Student: I'd like to start with the surface the binder covers. The target is the outer membrane protein assembly factor BamD, from Bacteroidota, part of the machinery that inserts proteins into the bacterial outer membrane. What does the covered patch look like? These are the two chains, each numbered from its first residue.
Target: MKKNVNRMLLLASLWLTACSSNDDKMVSTETANSPKSMKERILQMEDSIATLDPSKTPPAAYNLTQIELINRLEAYCQSFPKDAYSAECLFKLHMIYSGLNAQQKSVAYGDSLLRNFPNYANRTLLLESMASAYDMFITPRDTASVRRYYLLLLKDEKYPSTKKREVKERLKYLHLSWMDFANRKQAR
Starting binder: QDRIFRSLERLLEEFADRGSFEFLRRFFFFFRFLKRFGFLDNPEDRRKIFHPLLRFLFFFRRRDDR

Co-folded model of the target and the binder:
Amino acid sequence: MKKNVNRMLLLASLWLTACSSNDDKMVSTETANSPKSMKERILQMEDSIATLDPSKTPPAAYNLTQIELINRLEAYCQSFPKDAYSAECLFKLHMIYSGLNAQQKSVAYGDSLLRNFPNYANRTLLLESMASAYDMFITPRDTASVRRYYLLLLKDEKYPSTKKREVKERLKYLHLSWMDFANRKQAR
Amino acid sequence: QDRIFRSLERLLEEFADRGSFEFLRRFFFFFRFLKRFGFLDNPEDRRKIFHPLLRFLFFFRRRDDR
């Protein structure tokens, strides 16, 4: 716990200092801004978060580490928008924002991934996540978006037929919220 | 309730150790249970649920880069 608190304070300080240290950036930015160097700093931040115990870490300290990882992921995507690693950064941003319940940002990054990387290897997984966000977590529910991602899943050859049948049933009752749909079956 | 979170955390860690994207697919289906019973409404509970998921995502993606 003491070690994690010291890393959090150090990382927060670096985050704040990076915004105010333009002179240092001018001297060393070439090596600091390479794809390899930026990826290495992303991996370092991922390791820092992975060592935290969320039950024993103050919420504000945990959130600051996530904000710094978000900043590093966004910087990579903005600097190298066509690089293959940017697809992974977009998927990580989608998932991190989902965990923060910042659903509009989460789905914006998911859409950016689908648009910019149409051959993304885990497209089916991303489509499932997008459909879930629109159907269960975004309020008010955007029924057109919910239908769009469910229809994309029905057309996806990798999506299992048993799950496609569940999607078809959900689509029949899309006028119901997901909660009301789930409770309709249980009440029977 | 703490027992439910600990059991879920252990299950997620077990699936993450197997190194399969099937784990992430099962987690998204588990969202129905989590949403229905309010486990995702509290920011602290949400953080505890997502932490092992993010750990899996960070380590598993590195393995795929090899």
């Amino acid at each position: 716990m003491k070690k994690n608190v010291n890393r959090m304070l150090l990382l927060a300080s670096l985050w704040l200092t990076a915004c105010s240290s333009n002179d240092d950036k001018m001297v060393s930015t070439e090596t600091a801004n390479s794809p390899k160097s930026m990826k290495e700093r992303i991996l370092q931040m991922e390791d820092s978060i992975a060592t935290l115990d969320p039950s024993k870490t103050p919420p504000a300290a945990y959130n600051l580490t996530q904000i710094e990882l978000i900043n590093r992921l966004e910087a990579y995507c903005q600097s190298f928008p066509k690089d293959a690693y940017s697809a992974e950064c977009l998927f990580k941003l989608h998932m991190i924002y989902s965990g923060l319940n910042a659903q509009q940002k989460s789905v914006a990054y998911g859409d950016s991934l689908l648009r910019n990387f149409p051959n993304y290897a885990n497209r089916t997984l991303l489509l499932e996540s997008m459909a879930s966000a629109y159907d269960m977590f975004i309020t008010p529910r955007d029924t057109a978006s919910v239908r769009r991602y469910y229809l994309l899943l029905l057309k996806d050859e990798k999506y299992p037929s048993t799950k496609k049948r569940e999607v078809k049933e959900r689509l029949k009752y899309l006028h119901l919220s997901w909660m009301d749909f789930a409770n309709r079956k249980q009440a029977r | 309730q703490d027992r439910i979170f600990r059991s879920l955390e252990r299950l997620l860690e077990e699936f993450a150790d197997r190194g399969s994207f099937e784990f992430l697919r099962r987690f998204f289906f588990f969202f129905r249970f989590l949403k229905r019973f309010g486990f995702l409404d509290n920011p602290e509970d949400r953080r505890k649920i997502f932490h092992p998921l993010l750990r899996f995502l960070f380590f598993f993606r590195r393995r795929d880069d090899r």

Tutor: It is mostly helical, with a few loops between the helices. Greasy target residues such as Met95, Ile96, Leu100, Met136, Phe137 and Trp178 lie beside charged ones: acidic Glu46, Asp47 and Glu88, and basic Lys39 and Lys92. The 66-residue binder lays its second and third helices across this patch. Every structure and every binding effect we discuss comes from a computer model, not an experiment, so whether any of these designs really binds is unknown.

Student: The first candidate carries two mutations, arginine 25 to aspartate on helix 2 and phenylalanine 58 to tyrosine on helix 3. Do they raise, lower or preserve binding?

Tutor: Together they are predicted to lower it, by a wide margin, so the starting design stays the template. In the template, the binder's Arg25 sits near the target's Lys163, a like charge, while Phe58 packs against Glu46, Leu69 and Lys92. With both mutations in place the model can't settle on where the binder sits, so there are no new contacts to read. On charge alone, aspartate should suit Lys163 better than arginine does, so the old contacts don't explain the loss, and the pair can't be split.

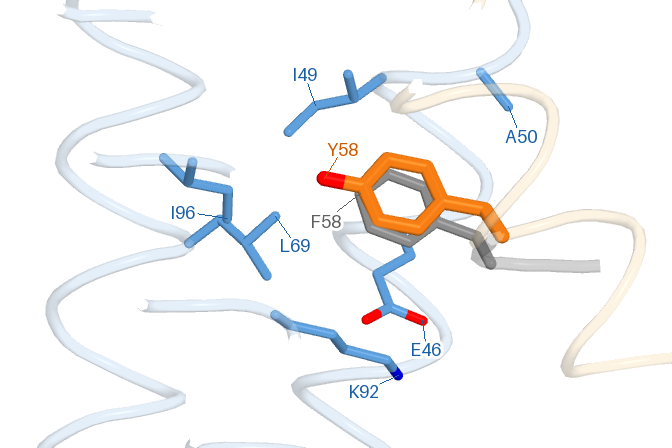
Phenylalanine 58 to tyrosine, with the old side chain in gray, the new one in orange and target residues including Glu46, Leu69 and Lys92 in blue. Here and below, any dashes link polar atoms that lie close in one sampled model; the discussion ignores those that don't recur across predictions.

Student: The same two positions again, with different side chains: arginine 25 to methionine and phenylalanine 58 to tryptophan. Does this pair help or hurt?

Tutor: It is predicted to help, plainly, and this candidate becomes the template. Met25 now packs on the target's Phe91 and Leu125, where Arg25 had only the awkward neighbor Lys163. Trp58 keeps Glu46 and Leu69, gives up Lys92, and adds Ile49 and Ala50. A likely reason is that both new side chains offer nonpolar surface to greasy neighbors. The binder also shifts on the target, trading some contacts of Leu24, Phe28 and Phe29, so neither mutation can claim the gain alone.

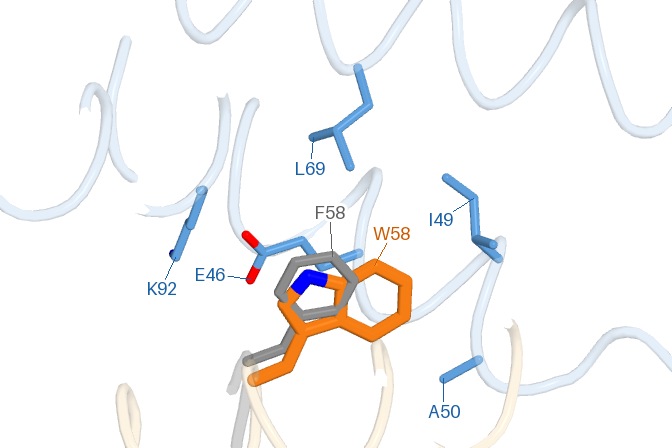
Phenylalanine 58 to tryptophan, shown with the target's Glu46, Ile49, Ala50, Leu69 and Lys92.

Student: Say we engineer phenylalanine 21 to asparagine, on helix 2, and arginine 61 to methionine, on helix 3, into that template. Gain, loss or no real change?

Tutor: A large predicted loss, and the template stands. Phe21 had been packing on the target's Phe91, Asn122 and Leu125, whereas Arg61 made only light contact with Glu88 and Lys92. The model finds no dependable placement for the new candidate. Asparagine is small and polar, so it probably can't replace the greasy contact of the phenylalanine ring, but the change at 61 may contribute too.

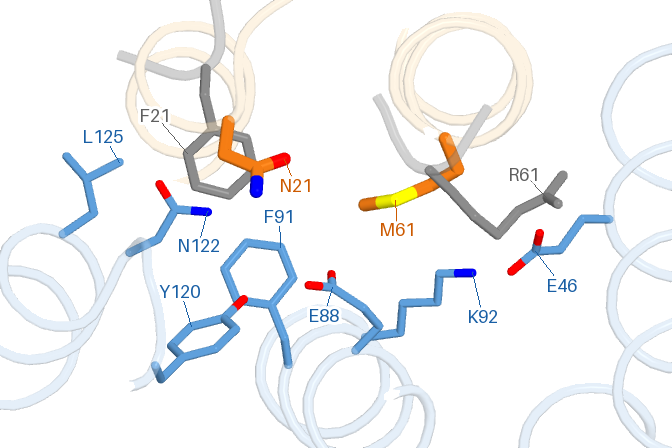
Phenylalanine 21 to asparagine and arginine 61 to methionine, near the target's Glu88, Phe91, Lys92, Asn122 and Leu125.

Student: What happens to binding in the variant with phenylalanine 28 to leucine, on helix 2, and phenylalanine 50 to tyrosine, on helix 3?

Tutor: It likely goes down, and a long way, so the template is unchanged. The binder's Phe28 packs on the target's Met95 and Ser98, and Phe50 on Ile96 and Gly99. Once both are changed, the predicted placement becomes unreliable. Tyrosine keeps the ring at 50 but adds a polar hydroxyl, which may sit poorly beside Ile96. Leucine at 28 could equally be at fault, and this candidate doesn't separate them.

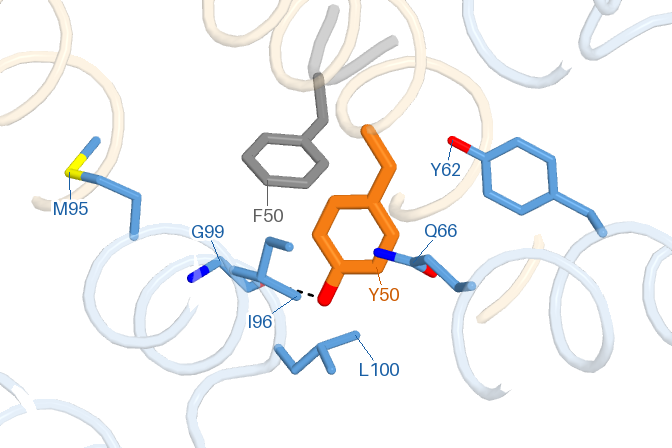
Phenylalanine 50 to tyrosine, with the target's Met95, Ile96, Gly99 and Leu100 among the residues drawn.

Student: Would a variant with phenylalanine 21 to serine and arginine 47 to valine hurt the binder's grip? Position 47 is near the start of helix 3.

Tutor: Yes, it is expected to weaken binding severely, and the template stays as it was. Phe21 loses its packing partners Phe91, Asn122 and Leu125 on the target, and Arg47 had been lying against Pro59 and Tyr62. No trustworthy arrangement emerges for the mutated binder. Serine, like asparagine, is small and polar, a probable handicap next to Phe91 and Leu125, though the valine is a second suspect.

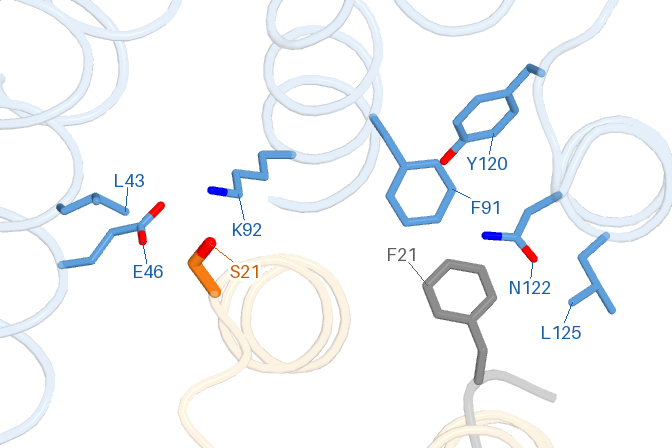
Phenylalanine 21 to serine, laid onto the earlier design's pose, near the target's Phe91, Asn122 and Leu125.

Student: Next, two mutations on helix 3: tryptophan 58 to arginine and arginine 62 to lysine. Do they raise, lower or preserve binding?

Tutor: They are predicted to lower it greatly, and the template holds. Trp58 packs on the target's Glu46, Ile49, Ala50 and Leu69, while Arg62 forms a salt bridge with Asp47. Again the model loses its certainty about the pose. Lysine at 62 at least keeps the positive charge. Arginine at 58 puts a charge among Ile49, Ala50 and Leu69, which is plausibly costly, but the pair was only tried together.

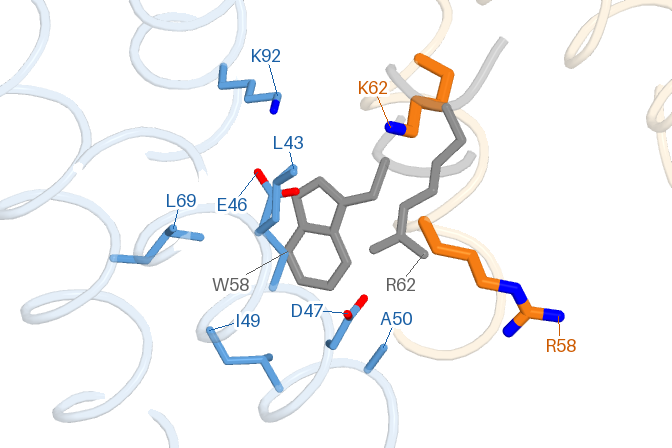
Tryptophan 58 to arginine and arginine 62 to lysine, laid onto the earlier design's pose, near the target's Glu46, Asp47, Ile49, Ala50 and Leu69.

Student: Does phenylalanine 21 to isoleucine, combined with phenylalanine 33 to tyrosine, help or hurt? Both are on helix 2.

Tutor: The prediction is that it hurts, badly, so the template carries on. Phe21 has the partners we've already met, and Phe33 packs on the target's Met136, Phe137 and Trp178. The altered binder has no reliable predicted placement. Isoleucine is still greasy, so polarity can't be the complaint at 21. At 33, tyrosine's hydroxyl may be unwelcome in such a nonpolar cluster, but that is only a guess while the two changes travel together.

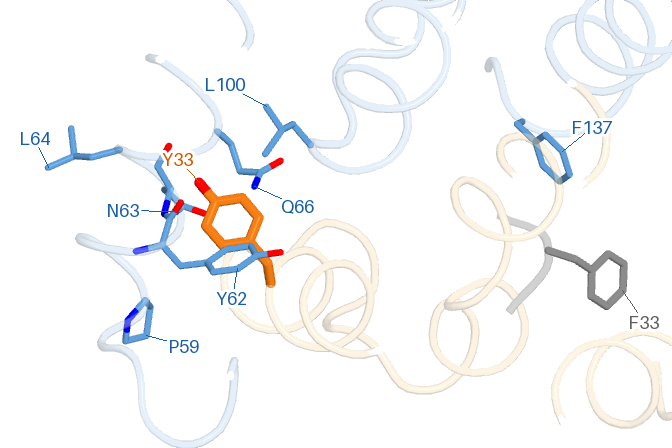
Phenylalanine 33 to tyrosine, laid onto the earlier design's pose, with the target's Tyr62, Leu100 and Phe137 among the residues drawn.

Student: Say we engineer a single mutation, phenylalanine 50 to valine. Gain, loss or no real change?

Tutor: A large loss, by the model's reckoning, and the template remains. Here nothing else changes, so the effect belongs to position 50. Its phenylalanine packs on the target's Ile96 and Gly99, and with valine the model is no longer sure how the binder docks. Valine is greasy but smaller and has no ring, so it probably fills less of the space there.

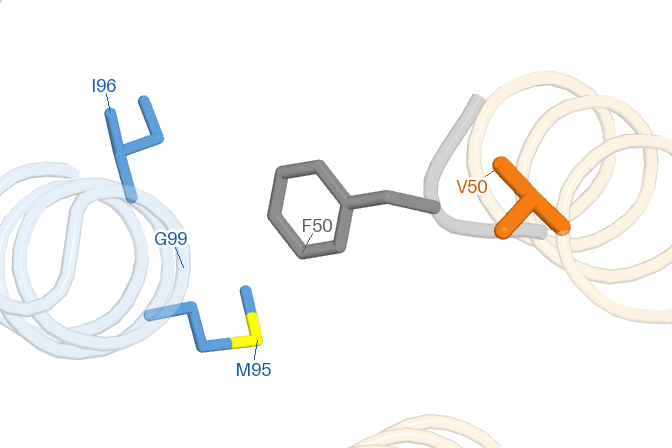
Phenylalanine 50 to valine, near the target's Met95, Ile96 and Gly99.

Student: What happens to binding in the variant with glutamate 22 to asparagine, on helix 2?

Tutor: It likely drops sharply, and the template is kept. This is another single mutation, so the cost is position 22's own. Yet all Glu22 does at the interface is pack on the target's Leu125, and the asparagine version has no firm pose to compare. The mutation removes a negative charge, but one modest contact doesn't explain so large a fall.

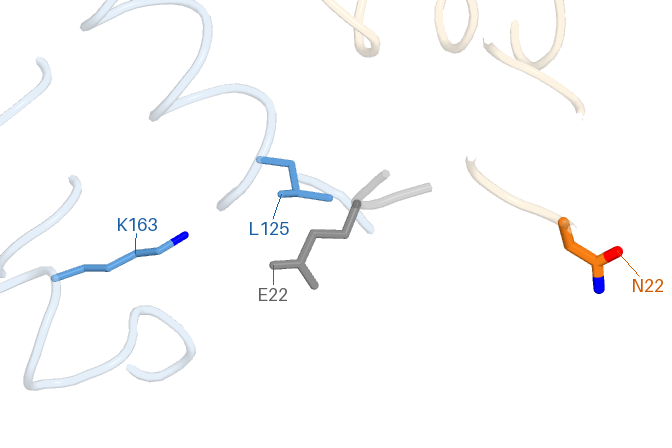
Glutamate 22 to asparagine, laid onto the earlier design's pose, near the target's Leu125 and Lys163.

Student: Would lysine 35 to arginine, on helix 2, hurt the binder's grip on the target?

Tutor: No, it is predicted to improve it, plainly, and this candidate becomes the new template. Lys35 hydrogen-bonds to the backbone of the target's Ser98. Arg35 keeps that bond, adds one to the backbone of Gly99, and packs on Asn101. The charge is the same, but arginine has more hydrogen-bonding groups, which probably lets it hold both. Leu24 loses its contact with Met95 along the way, evidently a price worth paying in the model.

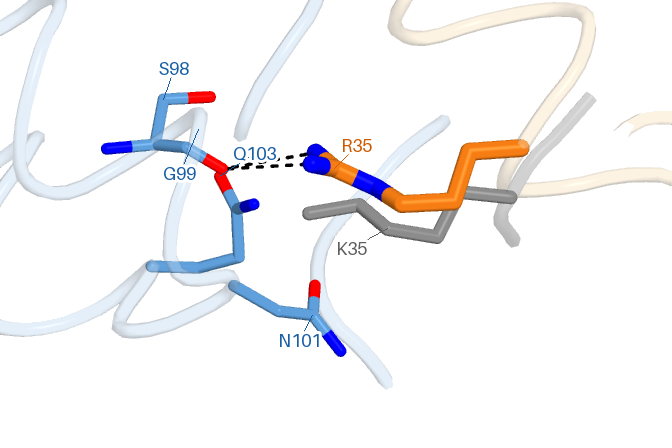
Lysine 35 to arginine, with the target's Ser98, Gly99, Asn101 and Gln103.

Student: On helix 3, take arginine 55 to tyrosine with phenylalanine 59 to glutamate. Do they raise, lower or preserve binding?

Tutor: They are predicted to lower it by a large amount, so the arginine 35 template stays. This time there are contacts to compare. Arg55 hydrogen-bonds to the backbone of the target's Ala50 and packs on it; Tyr55 only packs. Position 59 has no steady target contact before or after. Elsewhere, Glu22 loses Leu125, Arg61 loses Lys92, and Arg62 loses its hydrogen bond to the backbone of Leu43. The lost bonds probably matter, but the mutations' shares can't be told apart.

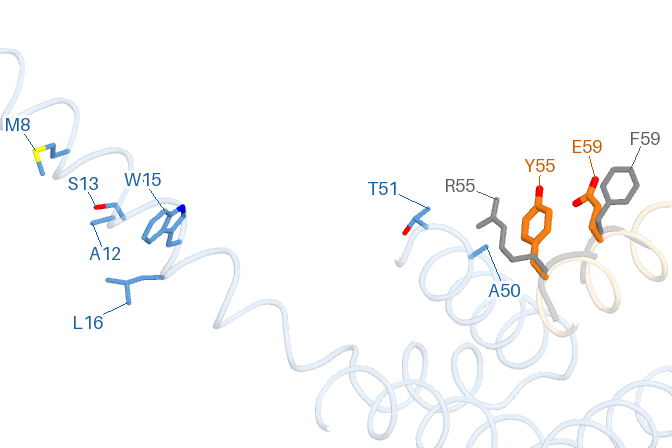
Arginine 55 to tyrosine and phenylalanine 59 to glutamate, with the target's Ala50 and Thr51 among the residues drawn.

Student: Does phenylalanine 21 to tyrosine, paired with arginine 47 to lysine, help or hurt?

Tutor: Neither, according to the prediction: binding comes out about the same, and the template isn't replaced. Tyr21 keeps only Asn122 of Phe21's three target partners. Lys47 gives up Pro59 but still packs on Tyr62, adds Pro54, and hydrogen-bonds to the backbone of Pro54 and Thr57. Smaller gains and losses are scattered elsewhere. The likeliest reading is that the new bonds offset the thinner packing at 21.

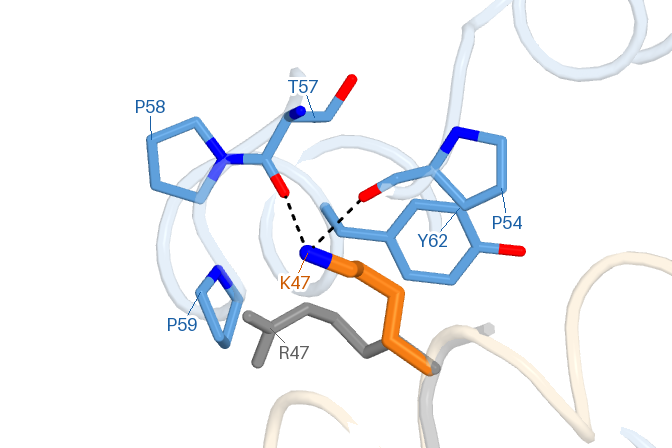
Arginine 47 to lysine, near the target's Pro54, Thr57, Pro58, Pro59 and Tyr62.

Student: Say we engineer just arginine 61 to glutamate. Gain, loss or no real change?

Tutor: A large predicted loss, with the template untouched. Arg61 forms a salt bridge with the target's Glu88 and packs on Glu88 and Lys92. With glutamate there, the model can't place the binder dependably. Swapping the charge turns an attraction to Glu88 into a repulsion, which is a natural explanation, and no second mutation confuses the picture.

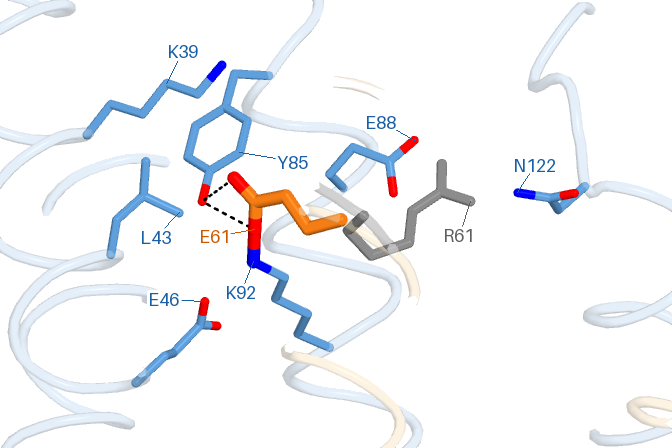
Arginine 61 to glutamate, with the target's Glu46, Glu88 and Lys92 among the residues drawn.

Student: What happens to binding in the variant with phenylalanine 21 to methionine and arginine 26 to glutamate, both on helix 2?

Tutor: It likely goes up, plainly, and this candidate takes over as the template. The contacts don't make the reason obvious. Met21 keeps Phe91 but loses Asn122 and Leu125, and position 26 has no steady target contact with either residue. Nearby, Met25 gains Met95, Arg32 gains Ser98 and Phe50 gains Leu100, while Arg32 and Arg35 each lose a hydrogen bond to the target's backbone. Perhaps the added greasy packing outweighs those bonds, but which mutation is responsible stays open.

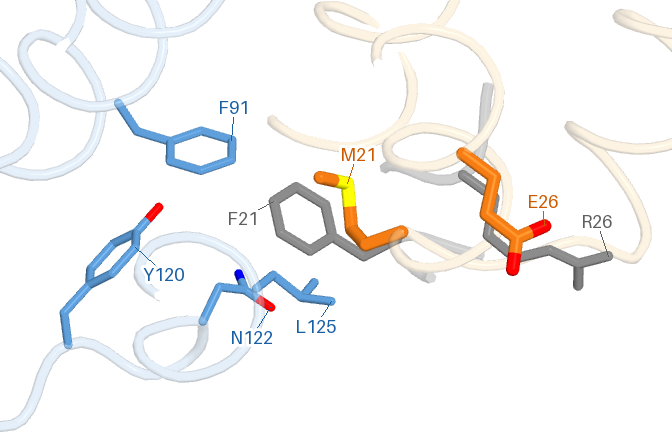
Phenylalanine 21 to methionine and arginine 26 to glutamate, near the target's Phe91, Tyr120, Asn122 and Leu125.

Student: Would leucine 57 to tyrosine together with arginine 61 to glutamate, both on helix 3, hurt the binder's grip?

Tutor: No, binding is expected to hold about steady, and the template stays in place. Arg61 gives up its salt bridge with the target's Glu88, its packing on Phe91 and Lys92, and its hydrogen bond to Tyr120. Glu61 sits near like charges on Glu46 and Glu88 but forms a salt bridge with Lys92. Tyr57 keeps Leu57's packing on Phe91 and Met95, and adds Lys92 and a hydrogen bond to Glu88. Those new polar contacts may make up for what Arg61 gave.

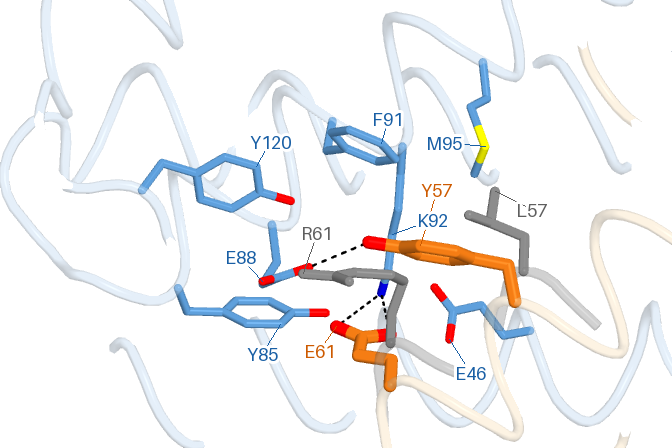
Leucine 57 to tyrosine and arginine 61 to glutamate, near the target's Glu46, Glu88, Phe91, Lys92 and Tyr120.

Student: So which design ends up best?

Tutor: The template from the methionine 21 and glutamate 26 candidate. It also carries methionine 25, arginine 35 and tryptophan 58, and it is predicted to bind far better than the starting design.
Best design: QDRIFRSLERLLEEFADRGSMEFLMEFFFFFRFLRRFGFLDNPEDRRKIFHPLLRFLWFFRRRDDR

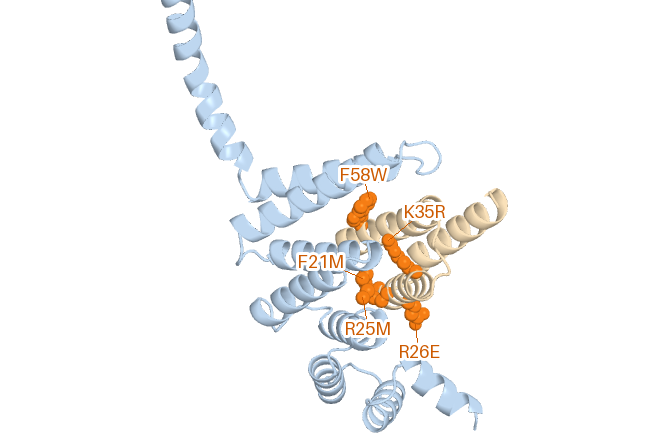
The whole final complex, with the target in pale blue, the binder in pale orange, and the side chains that differ from the start as orange spheres.

Student: What does this target want from a binder, then?

Tutor: The predictions favor greasy side chains on helix 2 facing Phe91, Met95 and Leu125. Methionine does well at 25 and 21, though always alongside another mutation. At 21, tyrosine held level in its pair, while asparagine, serine and isoleucine all sat in losing pairs. On helix 3, position 50 wants phenylalanine: valine alone costs a great deal, and tyrosine did poorly in company. Position 58 seems to favor tryptophan against Ile49, Ala50 and Leu69, with tyrosine and arginine both in losing pairs.

The polar positions matter as well. Arginine at 35 is the clearest gain, reaching the backbone around Ser98 and Gly99. Arginine at 61 suits Glu88; glutamate there is costly alone, and was tolerated only with tyrosine at 57. Arginine at 62 meets Glu46 and Asp47, and arginine at 55 meets the backbone of Ala50, though neither was tested by itself. Glutamate 22 is best left alone, even if its contacts don't say why.

What to avoid, then, is shrinking the ring at 50, reversing the charge at 61 without compensation, and, more tentatively, putting small polar or charged groups where the target is greasy.